Designing a nanobody against an alphaproteobacterial plasmid stabilization protein

This site poses a mixed chemical problem: greasy leucine and valine side chains share a mostly helical surface with arginines, threonines and a glutamate. A binder has to cover the first group without leaving the second short of polar partners. The target was a plasmid stabilization protein from Alphaproteobacteria, and the binder was a nanobody.

Target sequence: MNRIVRSALFKRQLLDITASYRERAGTAIALKFVDQIESSIGFIAATPLACAIYTQLEGKDFRKWGLKDFPVSVFFRLDESGTIILEALYAHRMDIGQRLPKDIE

Starting nanobody: EVKLVESGGGLVQPGGSLRLSCAASGSISDFLFMGWYRQTPGKQRDLVADIASSGSIIYGDSVKGRFTISRDNTKNTVYLQMNSLKPEDTAVYYCYGVDYDPRLYWGQGTQVTVSS

Computed backbone of the complex, before any changes:
Amino acid sequence: MNRIVRSALFKRQLLDITASYRERAGTAIALKFVDQIESSIGFIAATPLACAIYTQLEGKDFRKWGLKDFPVSVFFRLDESGTIILEALYAHRMDIGQRLPKDIE
Amino acid sequence: EVKLVESGGGLVQPGGSLRLSCAASGSISDFLFMGWYRQTPGKQRDLVADIASSGSIIYGDSVKGRFTISRDNTKNTVYLQMNSLKPEDTAVYYCYGVDYDPRLYWGQGTQVTVSS
């Protein structure tokens, strides 16, 4: 399995999206969301190249993996050493194409 | 790895009070939210209360007005003050927490029995 690093942006987005689910849908749904994030990170760690390339930014492949039961995707890249960098976590209704380049600057 | 350790359970008469503590081996500021669920034999777990890093609190409907959740970041501990206890509150109470990984942590559970 590859080494995983979580960006500051990913951590902040996880806090914000989880808090939103907790406030709007209750703790049980928020815990289900957290469980699916944890499972998705496990899949990414085991098979990162099976996840589709979403875009290239500055010559780097950014890959995504969508959660099964939530309209949210994990965005990540592999660096030169084979380390997986979890860069962002976006809800699907957001304009990810415009947001991701700005958020990772 | 973070561990959650509950204490404060026991036997109490109806109308009485208990205070549960949940101590974390790491900083509780690393949690998105922490709280308690409870389980009565043969039933699904019920949310009792949780508290988010923002300070936002959710209570289960059956405990509102009787139970108070709080946290002390300097002691890395979350508390549940249970007042006006009823026989229906008899259950195993589990502390839980969600961190930034994310990971969901559960304590071992502490028995609360409300009985004459």

Nothing was measured in a lab: the structures were predicted, and every effect was judged computationally. Numbering runs sequentially along each chain, not by an antibody scheme. The starting nanobody was the first working design, meaning the best so far, and each mutant was made from the working design of the moment.

1. With the working design as the baseline, Pro102→Tyr in CDR3 lowered predicted affinity. Proline had rested against the target's Leu14, Val34 and Ile37. Tyrosine kept those contacts and added packing and a hydrogen bond with target Thr18, so the contacts did not explain the loss. Proline stayed.

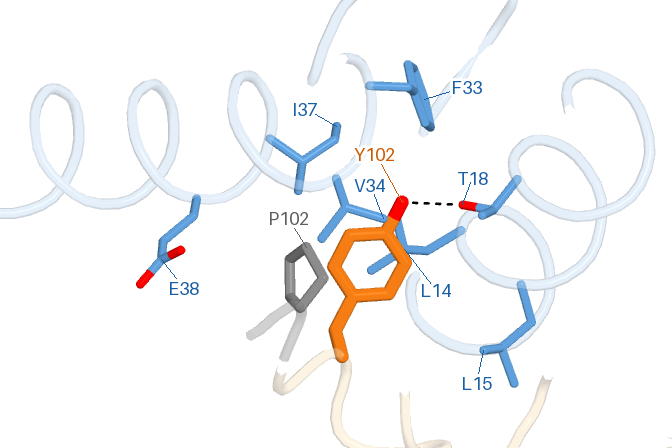
Pro102→Tyr near target Leu14, Thr18, Val34 and Ile37, with the old side chain gray, the new one orange and target residues blue. Dashes in these pictures mark polar contacts in a single prediction; a bond that most other predictions lack is treated as absent in the text.

2. With Tyr100→Trp and Pro102→Arg included in CDR3, the binder was predicted to underperform the working design badly. Tyr100 had covered target Leu15, and Pro102 the neighboring hydrophobic patch, but the mutant could not be placed reliably. Putting a charge on that patch may have been costly, though neither change was tested alone. Both were dropped.

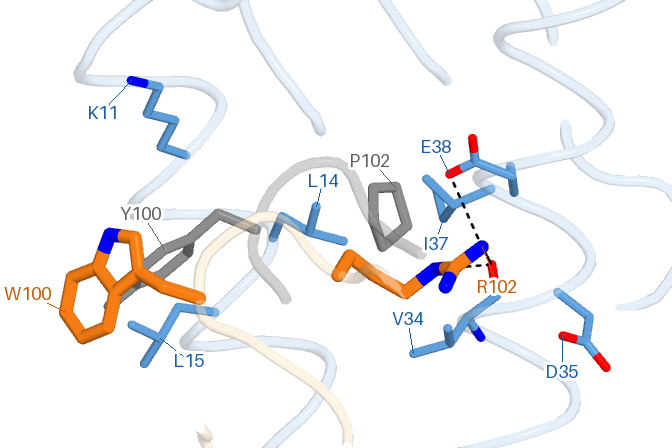
Tyr100→Trp and Pro102→Arg near target Lys11, Leu14, Leu15 and Val34.

3. With Ile57→Val in CDR2, predicted binding held steady. Both side chains only grazed target Arg22, so trimming a carbon probably removed little that mattered. Isoleucine stayed.

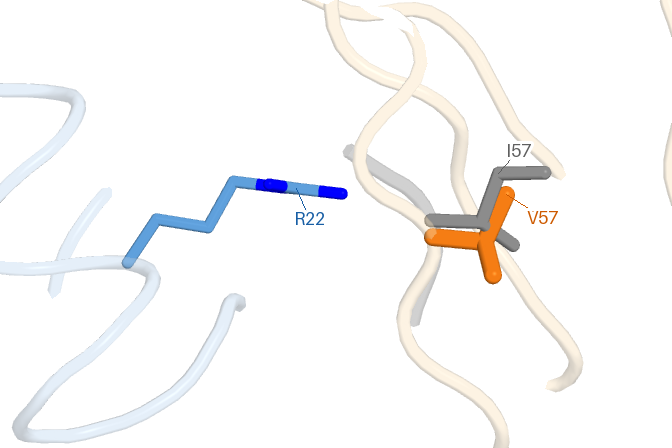
Ile57→Val beside target Arg22.

4. Engineering in Asp50→Glu in CDR2 and Asp101→Pro in CDR3 made the nanobody a far looser predicted partner. Asp50 had formed a salt bridge with target Arg22 and a hydrogen bond with target Thr27, while Asp101 had a backbone hydrogen bond with target Arg6. No dependable binding mode emerged. The longer acid may have fitted poorly, or proline may have distorted the loop, and neither was kept.

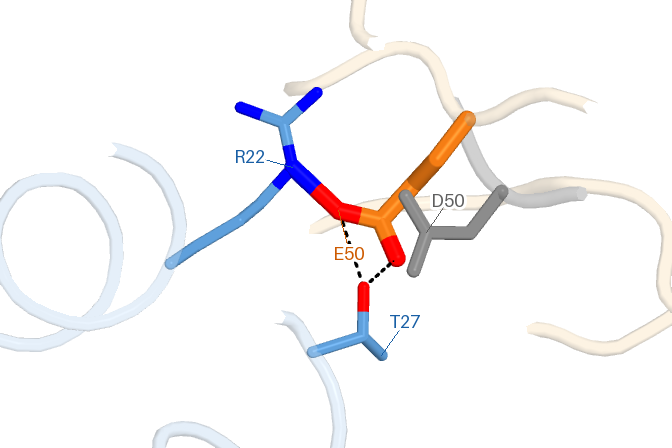
Asp50→Glu with target Arg22 and Thr27.

5. Under Asp50→Lys, computed affinity went down sharply, and the mutant had no convincing position on the target. This lone change put a positive charge where an acid had paired with target Arg22, probably trading attraction for repulsion. Aspartate stayed.

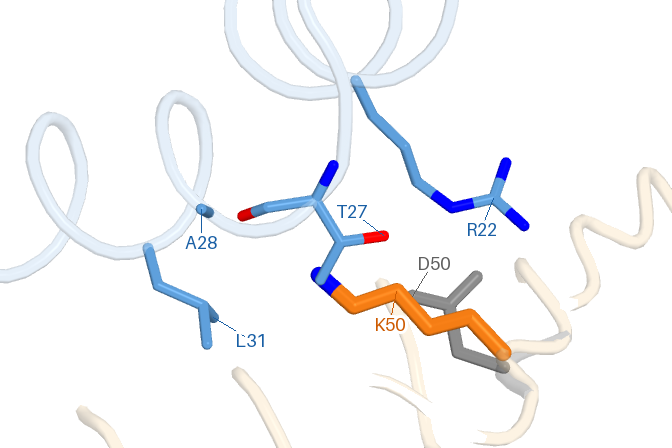
Asp50→Lys, overlaid on the earlier design's pose, near target Arg22 and Thr27.

6. In the prediction, Tyr100→Asn in CDR3 seemed favorable to binding. Tyrosine had lain against target Leu15, whereas asparagine met target Lys11, and binder Ser56 lost its hydrogen bond to target Glu23. A small polar residue may have been easier to accommodate, but the contacts offered no clear reason for the gain. This became the working design.

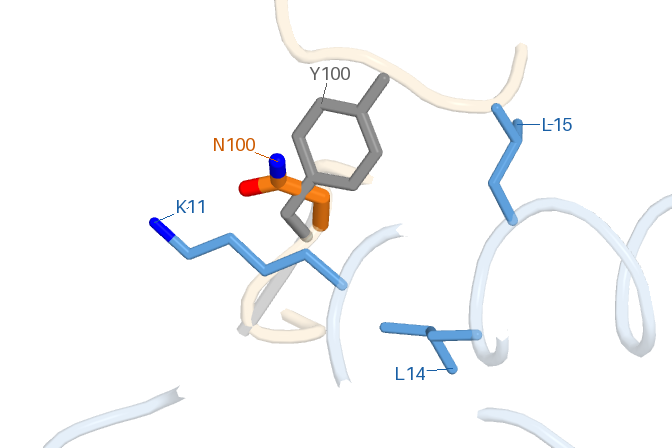
Tyr100→Asn with target Lys11, Leu14 and Leu15.

7. Against that new baseline, Asp101→Glu raised predicted affinity. By then, Asp101 had packing and a salt bridge with target Arg6 as well as the backbone hydrogen bond, and glutamate kept them all. Its extra methylene perhaps let the charges pair more comfortably. The change was carried forward.

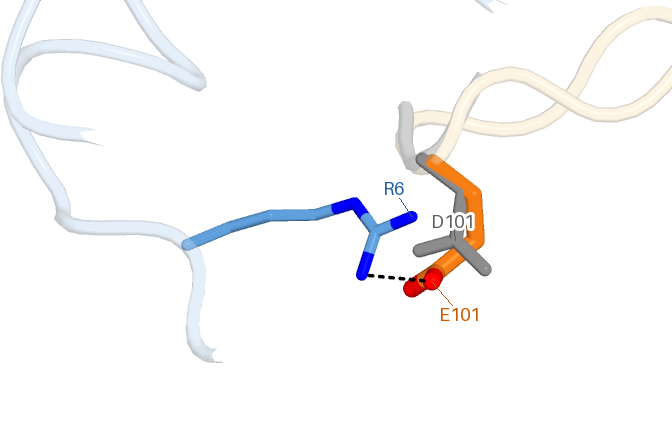
Asp101→Glu beside target Arg6.

8. Carrying Asp50→Arg and Glu101→Gln, the binder was expected to fall far short of the working design. The changes removed the acids that had paired with target Arg22 and Arg6, and no trustworthy complex was found. Charge reversal at binder position 50 was the likelier culprit, given mutant 5, but the effects were not separated. Both acids stayed.

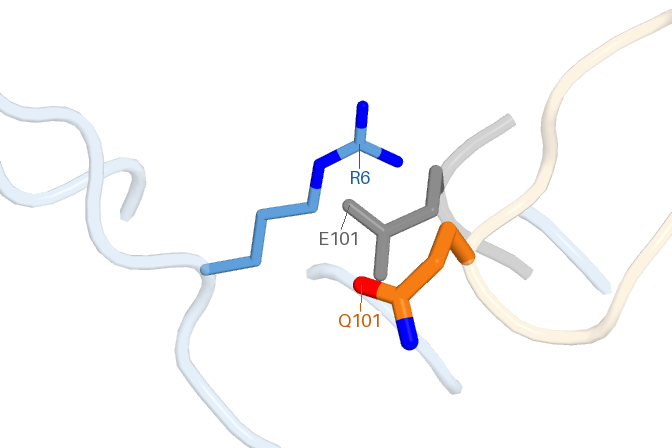
Glu101→Gln beside target Arg6.

9. With Phe33→Leu in CDR1, modelled binding stayed about level. The ring had touched the target's Thr18, Arg22, Ala30 and Leu31. Leucine reached only Arg22, and binder Leu32 lost touch with target Thr18, which suggested that some of this packing was dispensable. Phenylalanine was retained.

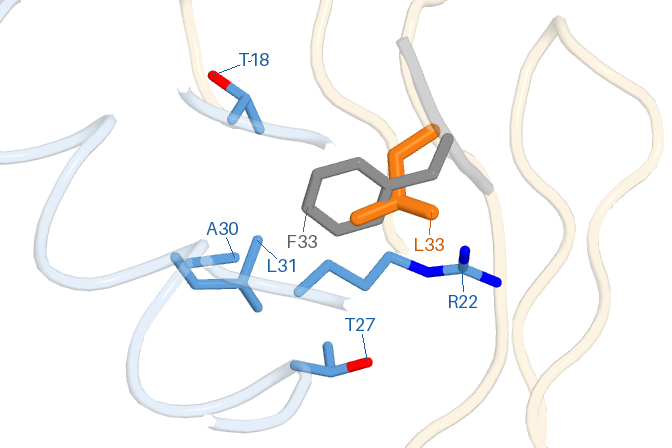
Phe33→Leu among target Thr18, Arg22, Ala30 and Leu31.

10. When Leu32→Tyr was built into CDR1, the target was predicted to find the binder a much looser partner. Leucine had nestled against target Leu14, Leu15 and Thr18, while tyrosine lay on Leu15 and Ala19. Contacts shifted elsewhere too: binder Glu101 gained a salt bridge to target Lys11, and binder Asp50 lost a backbone hydrogen bond with target Arg22. The bulkier ring may have pushed the interface out of register. Leucine stayed.

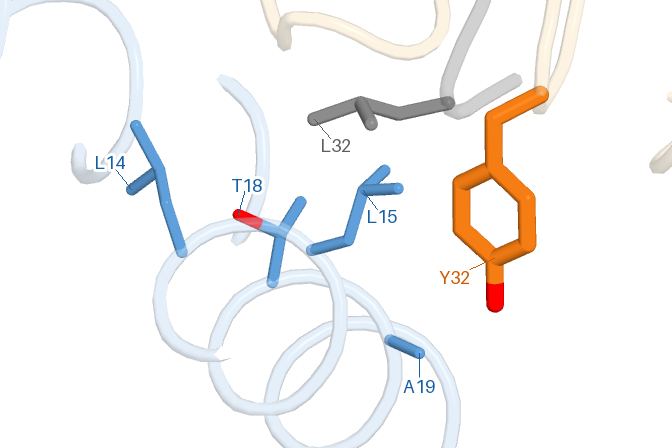
Leu32→Tyr with target Leu14, Leu15, Thr18 and Ala19.

11. Under Asp50→Thr plus Pro102→Leu, predicted affinity fell steeply, and the binding mode became uncertain. Threonine could not replace the salt bridge to target Arg22, whereas leucine was chemically reasonable beside target Leu14 and Val34. That pointed toward the lost acid without proving it. Both changes were discarded.

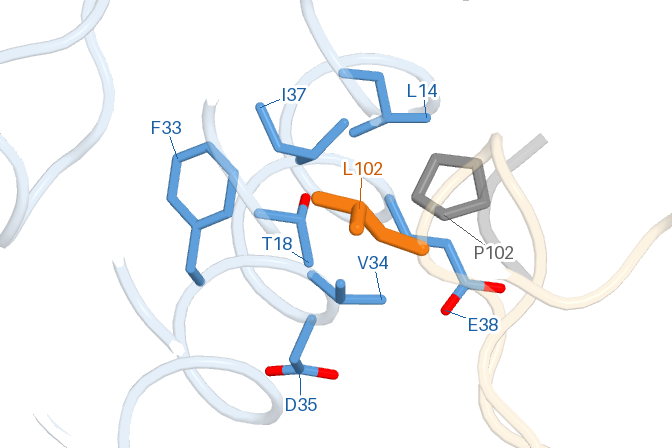
Pro102→Leu, overlaid on the earlier design's pose, near target Leu14, Val34 and Ile37.

12. Placed in the working design's CDR2, Ile58→Leu seemed inconsequential for predicted binding. Both isomers leaned on target Arg22, so the position of the branch apparently mattered little. The change was not adopted.

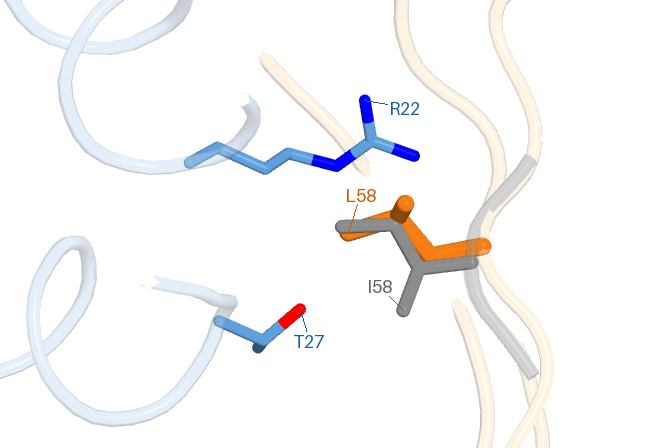
Ile58→Leu near target Arg22 and Thr27.

13. Relative to the working design, Ile58→Glu with Pro102→Ile raised computed affinity. Binder residue 58 left target Arg22 to sit against Gly26 and hydrogen-bond with the backbone and side chain of target Thr27. Ile102 kept target Leu14 and Val34, gave up Ile37, and picked up Leu15 and Thr18. Packing by binder Leu32, Phe33 and Tyr37 also shifted. An acid accepting hydrogen bonds at the start of a helix and an aliphatic group covering a greasy patch both made chemical sense, but neither could be credited alone. Both entered the working design.

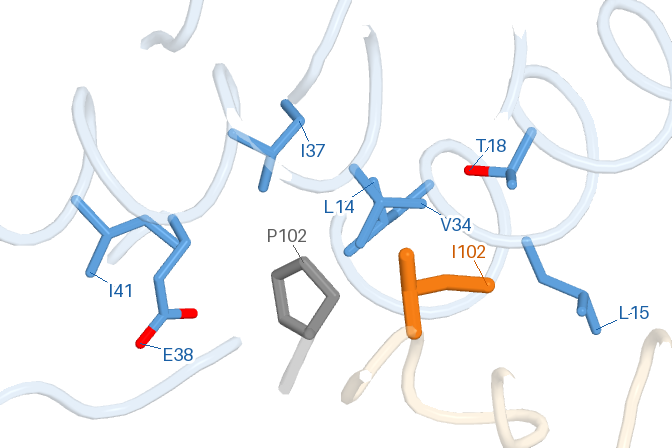
Pro102→Ile among target Leu14, Leu15, Thr18 and Val34.

14. As long as Ser56→Tyr was included in CDR2, the binder was predicted to trail the working design by a wide margin. Serine had hydrogen-bonded to target Arg22 and, once again, Glu23. Tyrosine kept only the backbone hydrogen bond with Arg22, and binder Leu32 and Phe33 lost some packing. The ring was probably too large for this polar spot, and serine stayed.

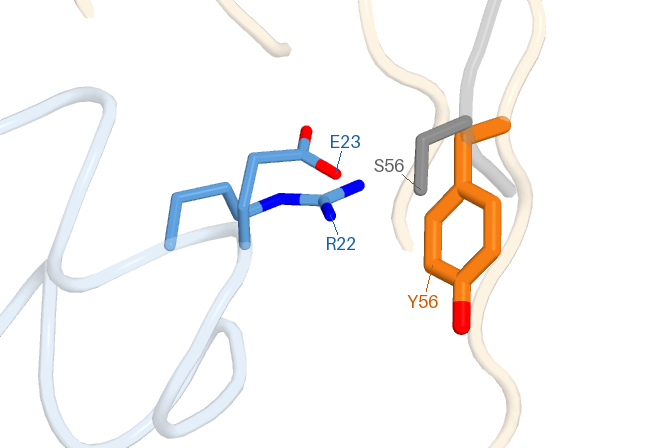
Ser56→Tyr with target Arg22 and Glu23.

15. With Ile51→Gly in CDR2, computed binding was essentially unchanged. Either residue scarcely reached target Arg22, consistent with a minor role at the interface, though that said nothing about folding stability. Isoleucine was retained.

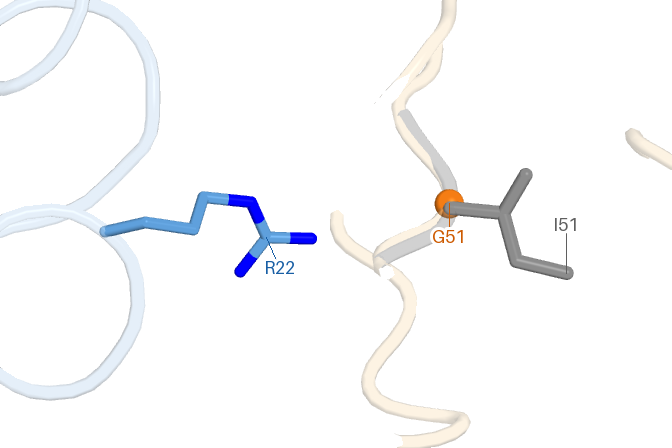
Ile51→Gly beside target Arg22.

16. Engineering Asn100→Phe into CDR3 left the nanobody an about equally tight partner in the prediction. Asparagine had by then settled against target Leu15, and phenylalanine did the same, so the extra hydrophobic surface apparently bought nothing. Asparagine stayed.

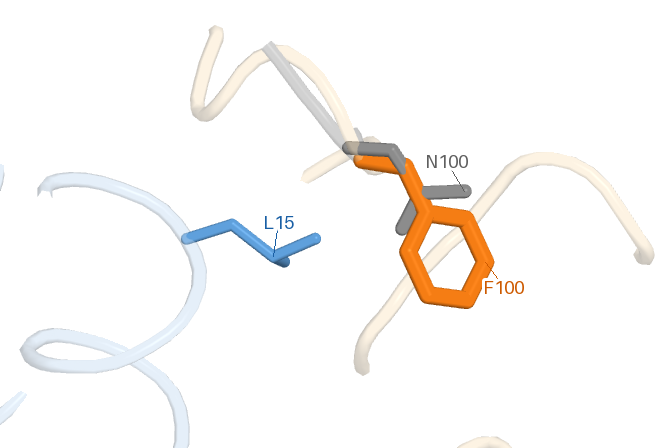
Asn100→Phe beside target Leu15.

17. Under Ser54→Asp in CDR2, expected affinity went down. Serine had hydrogen-bonded to target Glu23, but aspartate found no lasting contact, and binder Phe33 rearranged its packing. Replacing a hydroxyl donor with a negative charge probably created repulsion with that glutamate. Serine stayed.

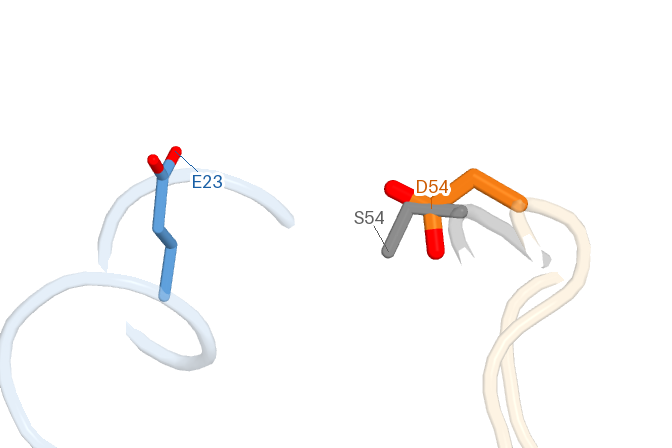
Ser54→Asp beside target Glu23.

The best design overall was mutant 13, carrying Ile58→Glu, Tyr100→Asn, Asp101→Glu and Pro102→Ile. It was predicted to bind far better than the starting nanobody, and its interface was modelled with confidence.

Final nanobody: EVKLVESGGGLVQPGGSLRLSCAASGSISDFLFMGWYRQTPGKQRDLVADIASSGSIEYGDSVKGRFTISRDNTKNTVYLQMNSLKPEDTAVYYCYGVDNEIRLYWGQGTQVTVSS

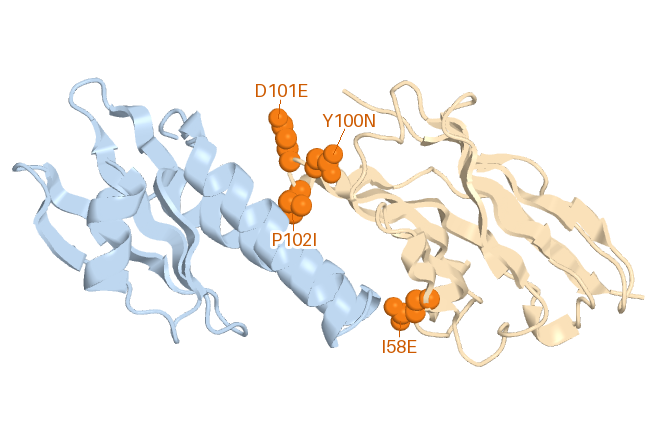
The final complex, with the target pale blue, the binder pale orange and side chains that differ from the start as orange spheres.

The predictions favored a binder that met the target's Arg22, Glu23 and Thr27 with a polar CDR2: Asp50 for the salt bridge, and small hydroxyl side chains at 54 and 56 for hydrogen bonds. On the hydrophobic patch around target Leu15, they favored aliphatic Leu32 and Ile102, although Ile102 was only tested together with Glu58. Glutamate was preferred to aspartate at binder position 101, facing target Arg6, even though only its backbone hydrogen bond persisted in the final model. Asparagine beat tyrosine at 100, but phenylalanine later matched it, so small size was not a firm requirement.

Binder positions 33, 51 and 57 tolerated the changes tried. The predictions disfavored tyrosine at 32, 56 or 102, aspartate at 54, and every mutant that gave up Asp50, though only lysine was tested there on its own.